Student: A methionine sits in a loop among charged residues on our target, the PH domain of human pleckstrin homology domain-containing family A member 1. What does an antibody Fv need to fit this site?

The target: AVIKAGYCVKQGAVMKNWKRRYFQLDENTIGYFKSELEKEPLRVIPLKEVHKVQECKQSDIMMRDNLFEIVTTSRTFYVQADSPEEMHSWIKAVSGAIV

The starting Fv: VH: QVQLVQSGAEVKKPGSSVKVSCKASGYTFTGHIMHWVRQAPGQGLEWIGYIRPRSGKTEYNQKFKDKATITADESTNTAYMELSSLRSEDTAVYYCARSHMVDWYWGQGTLVTVSS VL: DIQMTQSPSTLSASVGDRVTITCSASSSVSDLHWYQQKPGKAPKLLIYTVDSLESGVPARFSGSGSGTEFTLTISSLQPDDFATYYCHQTNSAPFTFGQGTKVEVK

This is the structural model for those sequences.
């Protein structure tokens, strides 16, 4: 059962470039796809590996608004939401699902 | 629907100033960076700078830091760019553009003509 | 500042031709975008982040490249494609554009 889904832009791990991804949160995982139409996710992250989700304090350095970060065991994901409201909605949804 | 509506064309004399407006609608104005870009007749595009409307923080292309002043009025959802000490070289179409994820959403442009 | 240099400045082509436009950056970039502009209109995004096709843009447009060298390709030119094309980097301010490539009727 999908708790929240939608397009965001995320920073790539290697090139640090910004790509549109379709994010999907359920009660056990958060993952993303190349697009809503793709069957295979590019990444699936177990929520047990997610330590916190918060508004990104580095948004000025990255020159992007509506940035939040998903801090996991393996890395921090930097994600840009569609709007301030959508950013806070993602933070709330993921934070609520972590427990 | 997102709209950026810019003020009308201006004809100015050298040495004067002009203030171009960019009124936003259809989105949360304070949630997105607003850029200014110029295009001189028959020329390419040049980035001037941006503003974060929520904080008023600006960043400028060094070429324009003594020429352009970018501001925003949160109460009217309007960004402004003032060009000072106008010269004929400042004749161009000036665009506002809102950052949105990977895309910029552009205003219609404002022609500023500087002639004697 | 990262300078973007496009080649060619002007390109004469016929409907059905394969068109290739190149963009060279003075230092490495990864957030490289391609825009189409028609007279009197604001630029329209075609390709973002080197090779990602923007929604609603025909599949005949594609992007490739890395580091300092990038290419926009139109696989089979259509009448709607006669326009000026710009590359644009958003890696670091100032966010610079190429000087443009005008694609015109042969």
């Amino acid at each position: 059962a999908v708790i929240k889904a939608g397009y965001c832009v995320k920073q790539g791990a290697v090139m640090k470039n910004w790509k549109r991804r379709y994010f999907q949160l359920d009660e056990n995982t958060i993952g993303y796809f190349k697009s809503e139409l793709e069957k295979e996710p590019l990444r699936v992250i177990p929520l047990k590996e997610v330590h916190k989700v918060q508004e990104c304090k580095q948004s000025d350095i990255m020159m992007r608004d509506n940035l939040f970060e998903i801090v996991t065991t393996s890395r921090t994901f930097y994600v840009q939401a569609d709007s301030p409201e959508e950013m806070h909605s993602w933070i709330k949804a993921v934070s609520g699902a972590i427990v | 629907q997102v709209q950026l509506v810019q003020s009308g064309a201006e004809v100015k004399k050298p040495g004067s100033s002009v203030k171009v407006s960019c009124k936003a609608s259809g989105y949360t104005f304070t949630g997105h960076i607003m850029h200014w870009v110029r295009q001189a007749p028959g020329q390419g595009l040049e980035w001037i700078g941006y503003i974060r409307p929520r904080s008023g923080k600006t960043e400028y292309n060094q070429k324009f830091k003594d020429k352009a002043t970018i501001t925003a009025d949160e109460s009217t959802n309007t960004a402004y760019m003032e060009l000072s000490s106008l010269r004929s070289e400042d004749t161009a179409v000036y665009y506002c553009a809102r950052s949105h994820m990977v895309d910029w959403y552009w205003g219609q442009g404002t022609l500023v003509t500087v002639s004697s | 500042d990262i300078q973007m240099t496009q080649s060619p400045s002007t390109l004469s082509a016929s409907v059905g031709d394969r068109v290739t436009i190149t963009c060279s950056a003075s230092s490495s970039v990864s957030d490289l975008h391609w825009y189409q502009q028609k007279p009197g209109k604001a630029p329209k995004l075609l390709i973002y982040t080197v090779d990602s096709l923007e929604s609603g843009v025909p599949a005949r447009f594609s992007g490739s490249g890395s580091g300092t060298e990038f290419t926009l390709t139109i696989s089979s030119l259509q009448p709607d494609d006669f326009a000026t094309y710009y590359c644009h980097q958003t890696n670091s301010a100032p966010f610079t554009f190429g000087q443009g490539t005008k694609v015109e009727v042969k």

Tutor: Every structure and outcome here is computed rather than measured, with each effect drawn from comparing predicted interfaces. Binder residues carry VH or VL, and unlabelled residues are the target's. Numbering runs sequentially along each chain, and the reference is the best design so far.

Student: VH M101, in CDR-H3, packs against C8, V9 and D82, and its backbone hydrogen-bonds to R64. Does VH M101L do anything to binding at all?

Tutor: Yes, predicted binding weakens greatly, and no reliable pose emerges. Branched leucine may not fit where flexible methionine does.

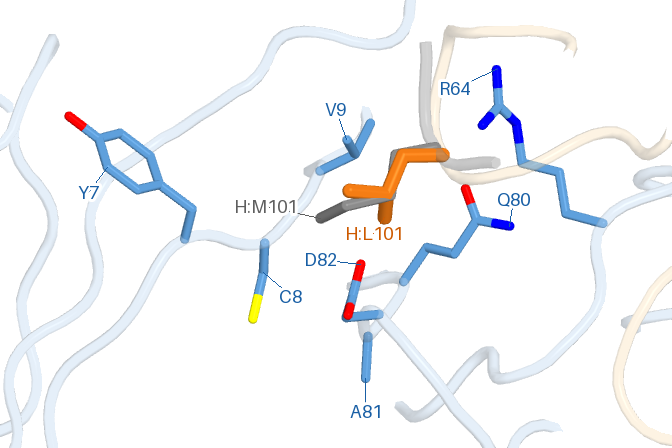
VH M101L, with the old side chain gray, the new one orange, and target residues including C8, V9 and D82 blue. The close-ups each come from a single predicted structure, whose polar contacts are dashed; the text follows the consensus of the predictions, so the two can differ.

Student: VH H32 grazes D65, N66, D82 and S83, while VL S30 touches M15 and hydrogen-bonds to its backbone. What does VH H32R + VL S30G do?

Tutor: It weakens predicted binding and leaves the pose uncertain. Arginine's bulk or the loss of serine's hydroxyl could be responsible.

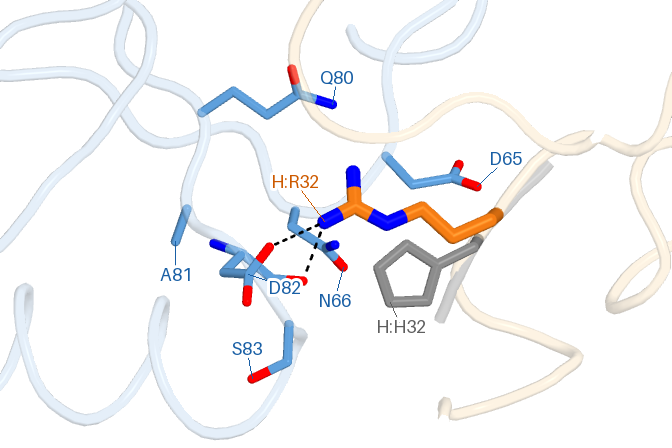
VH H32R near D65, N66, D82 and S83.

Student: VH I33 contacts M63 and D65, and VL N91 and VL S92 brush M63. Would you expect VH I33Y + VL N91D + VL S92Q to destabilise the complex?

Tutor: No, predicted stability stays about the same, so the reference stands. Tyrosine adds R64 packing, but VH R52 loses contacts with S59 and D60, and neither new VL residue touches the target steadily. Gains and losses may cancel.

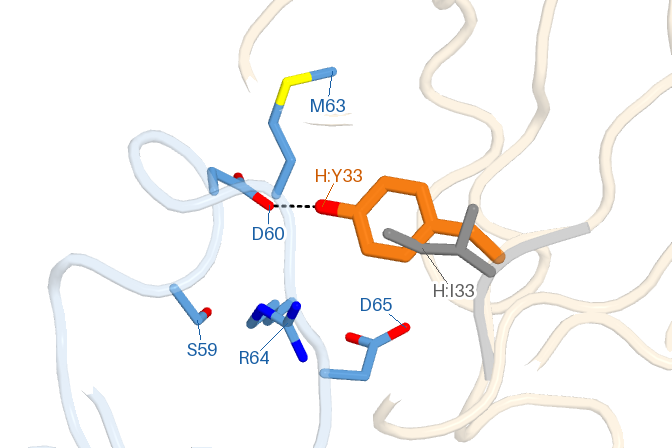
VH I33Y beside M63, R64 and D65.

Student: VL F95 rests on M63, VH H32 skims D65, and VH M101 lies against V9. Does VH H32R + VH M101L + VL F95L affect binding?

Tutor: Yes, modelled binding is far weaker, with no dependable pose. VH M101L alone could account for that.

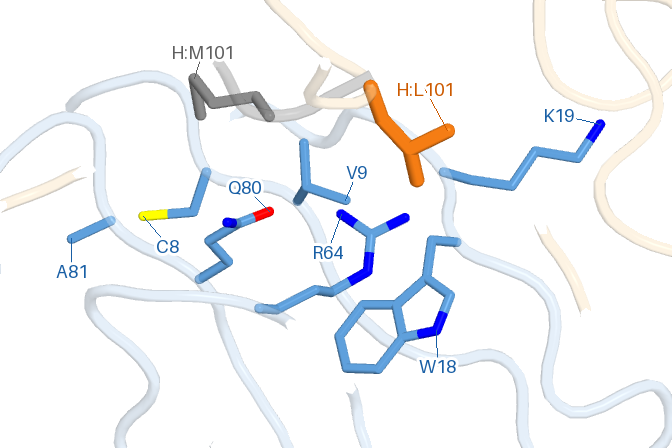
VH M101L, laid onto the reference pose, near C8, V9 and R64.

Student: VL E54 forms a salt bridge with R20. What does VH M101L + VL E54K do, again replacing the methionine against V9?

Tutor: It sharply weakens predicted binding, and the pose is unresolved. Lysine might repel R20, but the leucine is already damaging by itself.

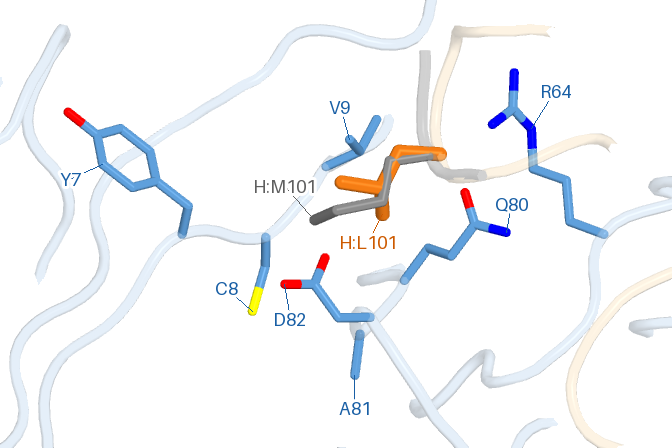
VH M101L amid Y7, C8, V9 and D82.

Student: VH R52 pairs with D60 and D65, VH V102 touches V9, and VL F95 touches M63. Would VH R52L + VH V102I + VL F95Y destabilise the complex?

Tutor: Yes, severely in the prediction, which finds no convincing pose. Removing a positive charge beside two aspartates is a plausible cause, though it isn't isolated.

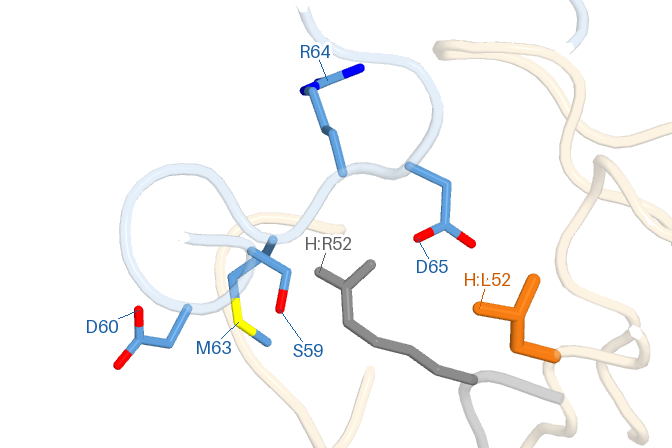
VH R52L near S59, D60 and D65.

Student: VL A93, in CDR-L3, hardly reaches M63. Does VL A93I do anything?

Tutor: Yes, it greatly strengthens predicted binding, and this mutant becomes the reference. Isoleucine packs against M63, probably filling hydrophobic space that alanine leaves empty.

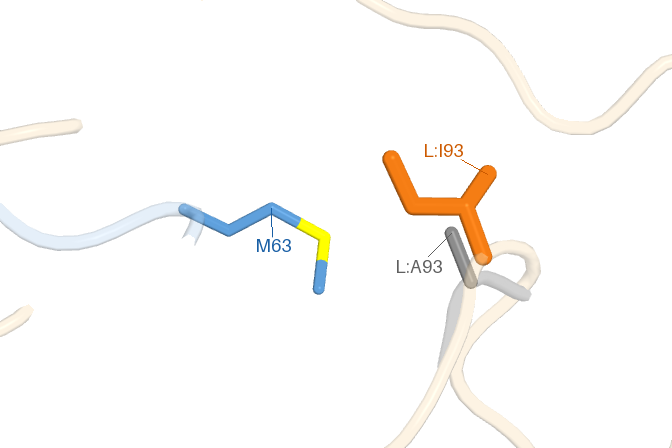
VL A93I beside M63.

Student: VL D31 touches N17 and hydrogen-bonds to the W18 backbone, while framework residue VL Y48 leans on R20. What does VL D31W + VL Y48W do?

Tutor: Computed binding falls steeply, with no trustworthy pose. Two tryptophans may be too bulky along this strand.

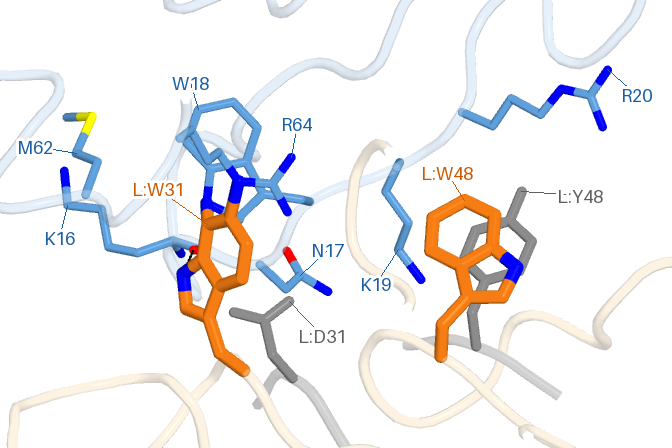
VL D31W + VL Y48W near N17, W18 and R20.

Student: VH I33 now packs against R64 and D65, with a backbone hydrogen bond to D65. Would you expect VH I33L to destabilise the complex?

Tutor: Yes, it is predicted to be less stable. Leucine keeps the D65 contacts and trades R64 for M63, so the shifted branch may fit less well.

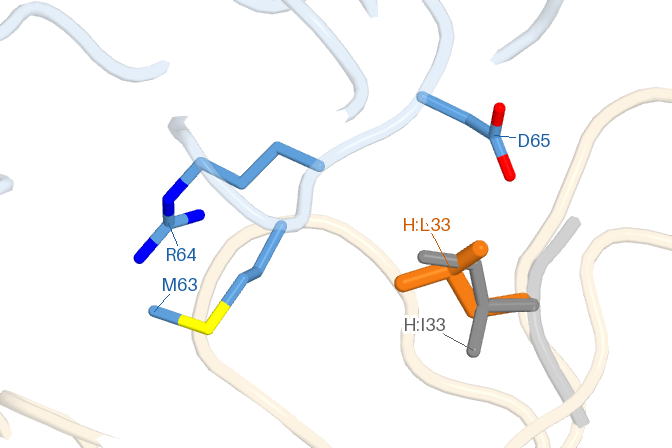
VH I33L beside M63, R64 and D65.

Student: Does VL D31L alone, at that contact with N17 and W18, change binding?

Tutor: Yes, predicted binding is much weaker, without a settled pose. Leucine's side chain cannot hydrogen-bond, which suggests this spot needs a polar group.

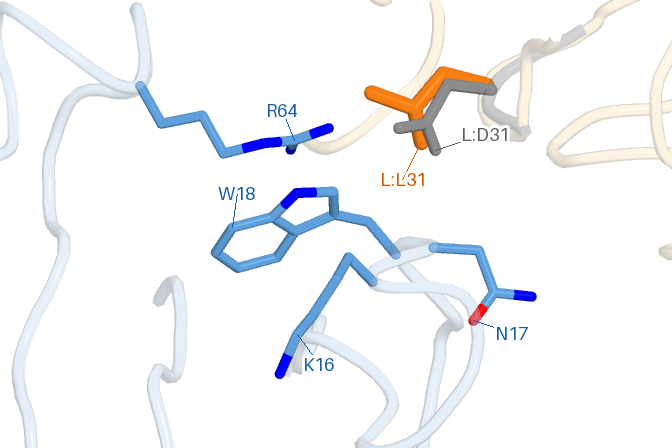
VL D31L near N17, W18 and R64.

Student: VH I33 sits against R64 and D65, and VH H100 touches D82 and hydrogen-bonds to its backbone. What does VH I33R + VH H100N do?

Tutor: It strengthens predicted binding, and both mutations enter the reference. Arginine forms salt bridges with D60 and D65 and packs against M63, while asparagine hydrogen-bonds to D82. Matching the acidic patch probably helps, though either mutation could contribute.

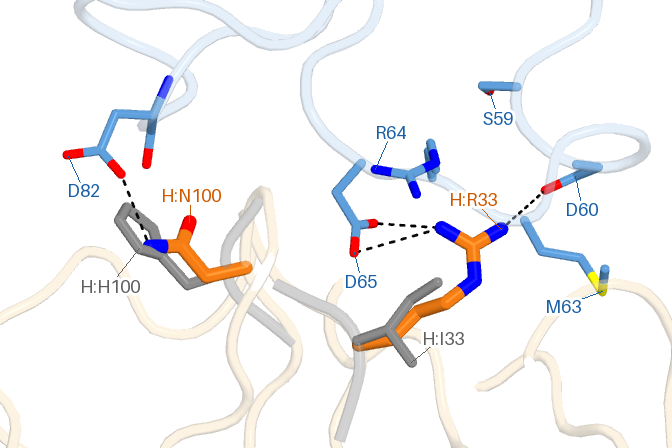
VH I33R + VH H100N with D60, M63, D65 and D82.

Student: The backbone of VH G31 hydrogen-bonds to N66, and VL I93 rests on M63. Would VH G31Q + VL I93M destabilise the complex?

Tutor: Yes, the modelled complex is far less stable. Methionine still touches M63, but glutamine meets P84, the N66 bond disappears, and VH R33 loses D60. Replacing glycine may displace CDR-H1, though I can't separate the two mutations.

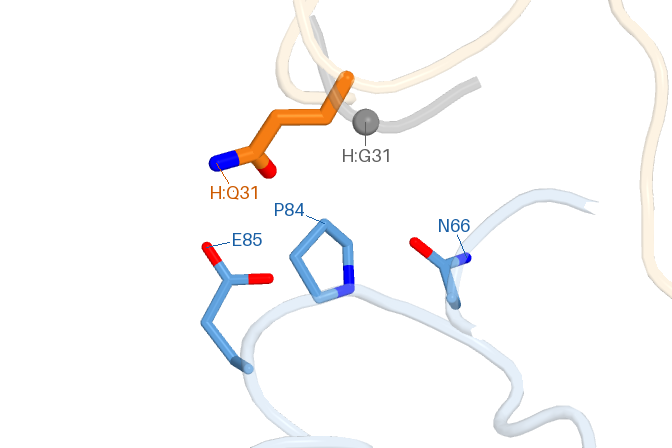
VH G31Q near N66, P84 and E85.

Student: VL Y48 lies against R20. Does VL Y48V matter?

Tutor: Yes, it greatly weakens predicted binding. Valine makes no steady contact, and the bridge from VH R33 to D60 also goes. It is probably too short to replace a ring against arginine.

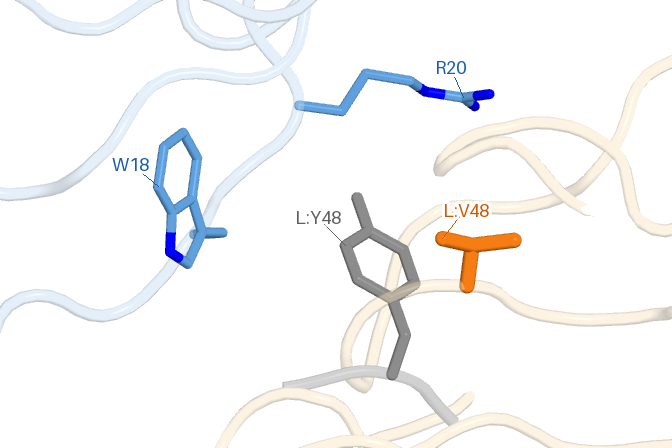
VL Y48V near W18 and R20.

Student: VH R33 bridges D60 and D65, and VL D31 bonds to the W18 backbone. What does VH R33Y + VL D31N do?

Tutor: Expected binding drops a long way. Asparagine keeps the W18 bond, while tyrosine packs against M63, R64 and D65 without salt bridges. The lost positive charge seems the likelier cause.

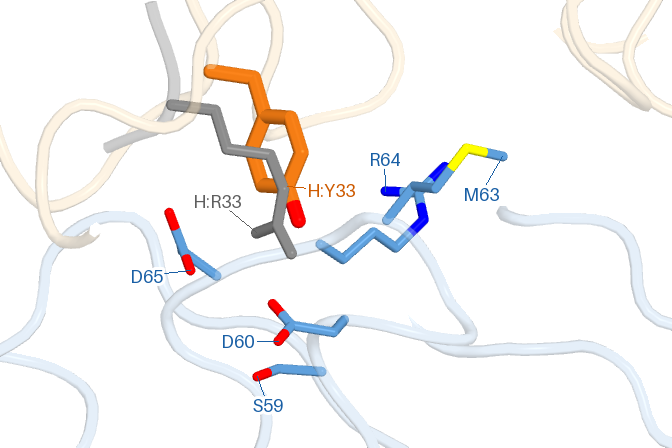
VH R33Y beside D60, M63 and D65.

Student: Alongside those VH R33 bridges, VH N100 bonds to D82 and VL F95 touches M63. Would you expect VH R33Y + VH N100H + VL F95L to destabilise the complex?

Tutor: Yes, I expect a large loss. Histidine keeps D82, leucine keeps M63, and tyrosine hydrogen-bonds to D60. But the arginine's bridges go, as does that from VH K57 to D60, again suggesting that charge matters.

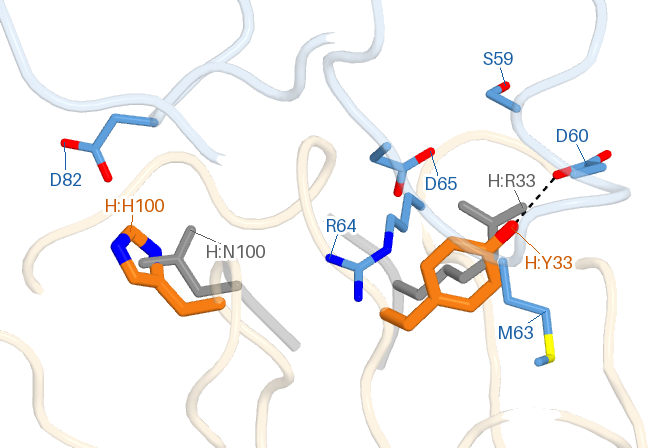
VH R33Y + VH N100H with D60, D65 and D82.

Student: VH T28 contacts P84 and E85, VH R33 holds D60 and D65, and VL T49 contacts N17, W18 and K19. Does VH T28E + VH R33K + VL T49N alter binding?

Tutor: Yes, predicted binding is far weaker, and the pose is unclear. Glutamate may repel E85, or lysine may not span both aspartates as arginine does.

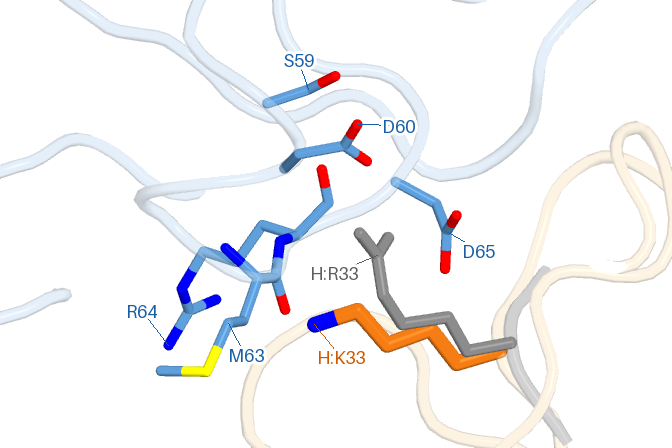
VH R33K, laid onto the reference pose, near D60 and D65.

Student: VL Y48 meets R20, VL T49 lies along N17 to K19, and VL S52 hydrogen-bonds to K19. What does VL Y48F + VL T49Y + VL S52D do?

Tutor: It strengthens predicted binding, and all three join the reference. Phenylalanine keeps R20, tyrosine packs against V9 and W18 and hydrogen-bonds to R64, and aspartate only grazes K19 and R20. VL D31 swaps its W18 bond for a salt bridge with R64. The tyrosine's reach may explain the gain, but it isn't tested alone.

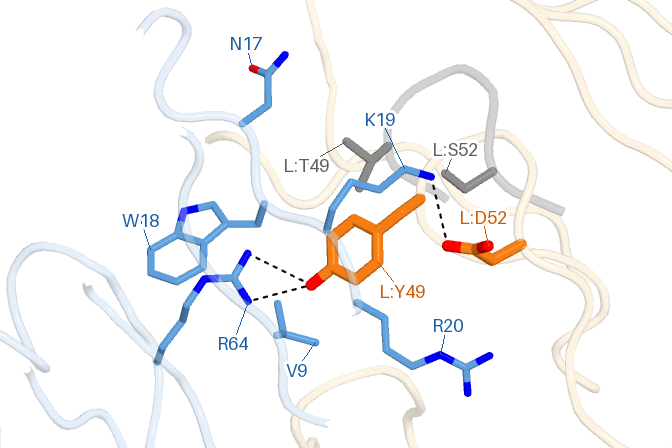
VL T49Y + VL S52D with V9, W18, K19 and R64.

Student: VH S99 brushes D65, VL D31 pairs with R64, and VL Y49 covers V9 and W18. Would VH S99D + VL D31W + VL Y49R destabilise the complex?

Tutor: Yes, predicted stability plunges, and no credible pose remains. Placing aspartate near D65 and arginine near R64 may cause repulsion, while tryptophan cannot keep the salt bridge.

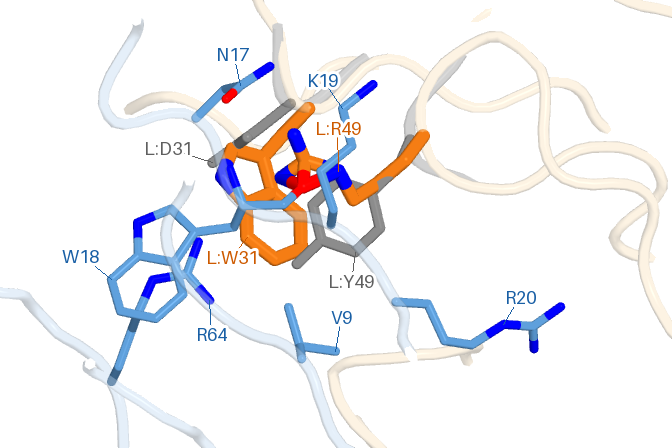
VL Y49R + VL D31W near V9, W18 and R64.

Student: Which design comes out best overall?

Tutor: The one carrying VH I33R + VH H100N + VL Y48F + VL T49Y + VL S52D + VL A93I. It is predicted to bind far better than the start, with a confidently modelled interface.

Its sequence: VH: QVQLVQSGAEVKKPGSSVKVSCKASGYTFTGHRMHWVRQAPGQGLEWIGYIRPRSGKTEYNQKFKDKATITADESTNTAYMELSSLRSEDTAVYYCARSNMVDWYWGQGTLVTVSS VL: DIQMTQSPSTLSASVGDRVTITCSASSSVSDLHWYQQKPGKAPKLLIFYVDDLESGVPARFSGSGSGTEFTLTISSLQPDDFATYYCHQTNSIPFTFGQGTKVEVK

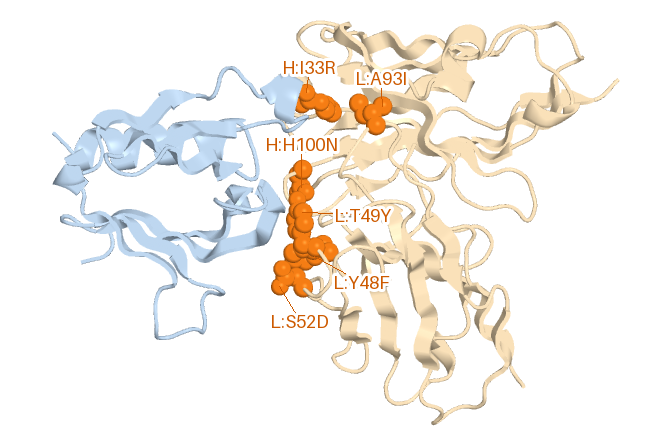
The final complex, with the target pale blue, the binder pale orange, and side chains that differ from the start as orange spheres.

Student: So what does this target want from a binder?

Tutor: The predictions favor methionine at VH 101 against Y7 to V9 and Q80 to D82, with VH N100 bonding to D82 next door. They favor positive charge facing D60 and D65, from VH R33 supported by VH R52 and VH K57, and hydrophobic cover for M63 from VL I93 and VL F95. Along the strands, they favor an aromatic ring at VL 48 against R20 and tyrosine at VL 49 against V9 and W18, with VL D31 pairing with nearby R64.

The clearest things to avoid are leucine at VH 101, VH 33 or VL 31, and valine at VL 48. Less certainly, since the evidence comes from combined mutations, the predictions disfavor enlarging VH G31, putting tryptophan at VL 31, or stripping positive charge from beside the acidic patch.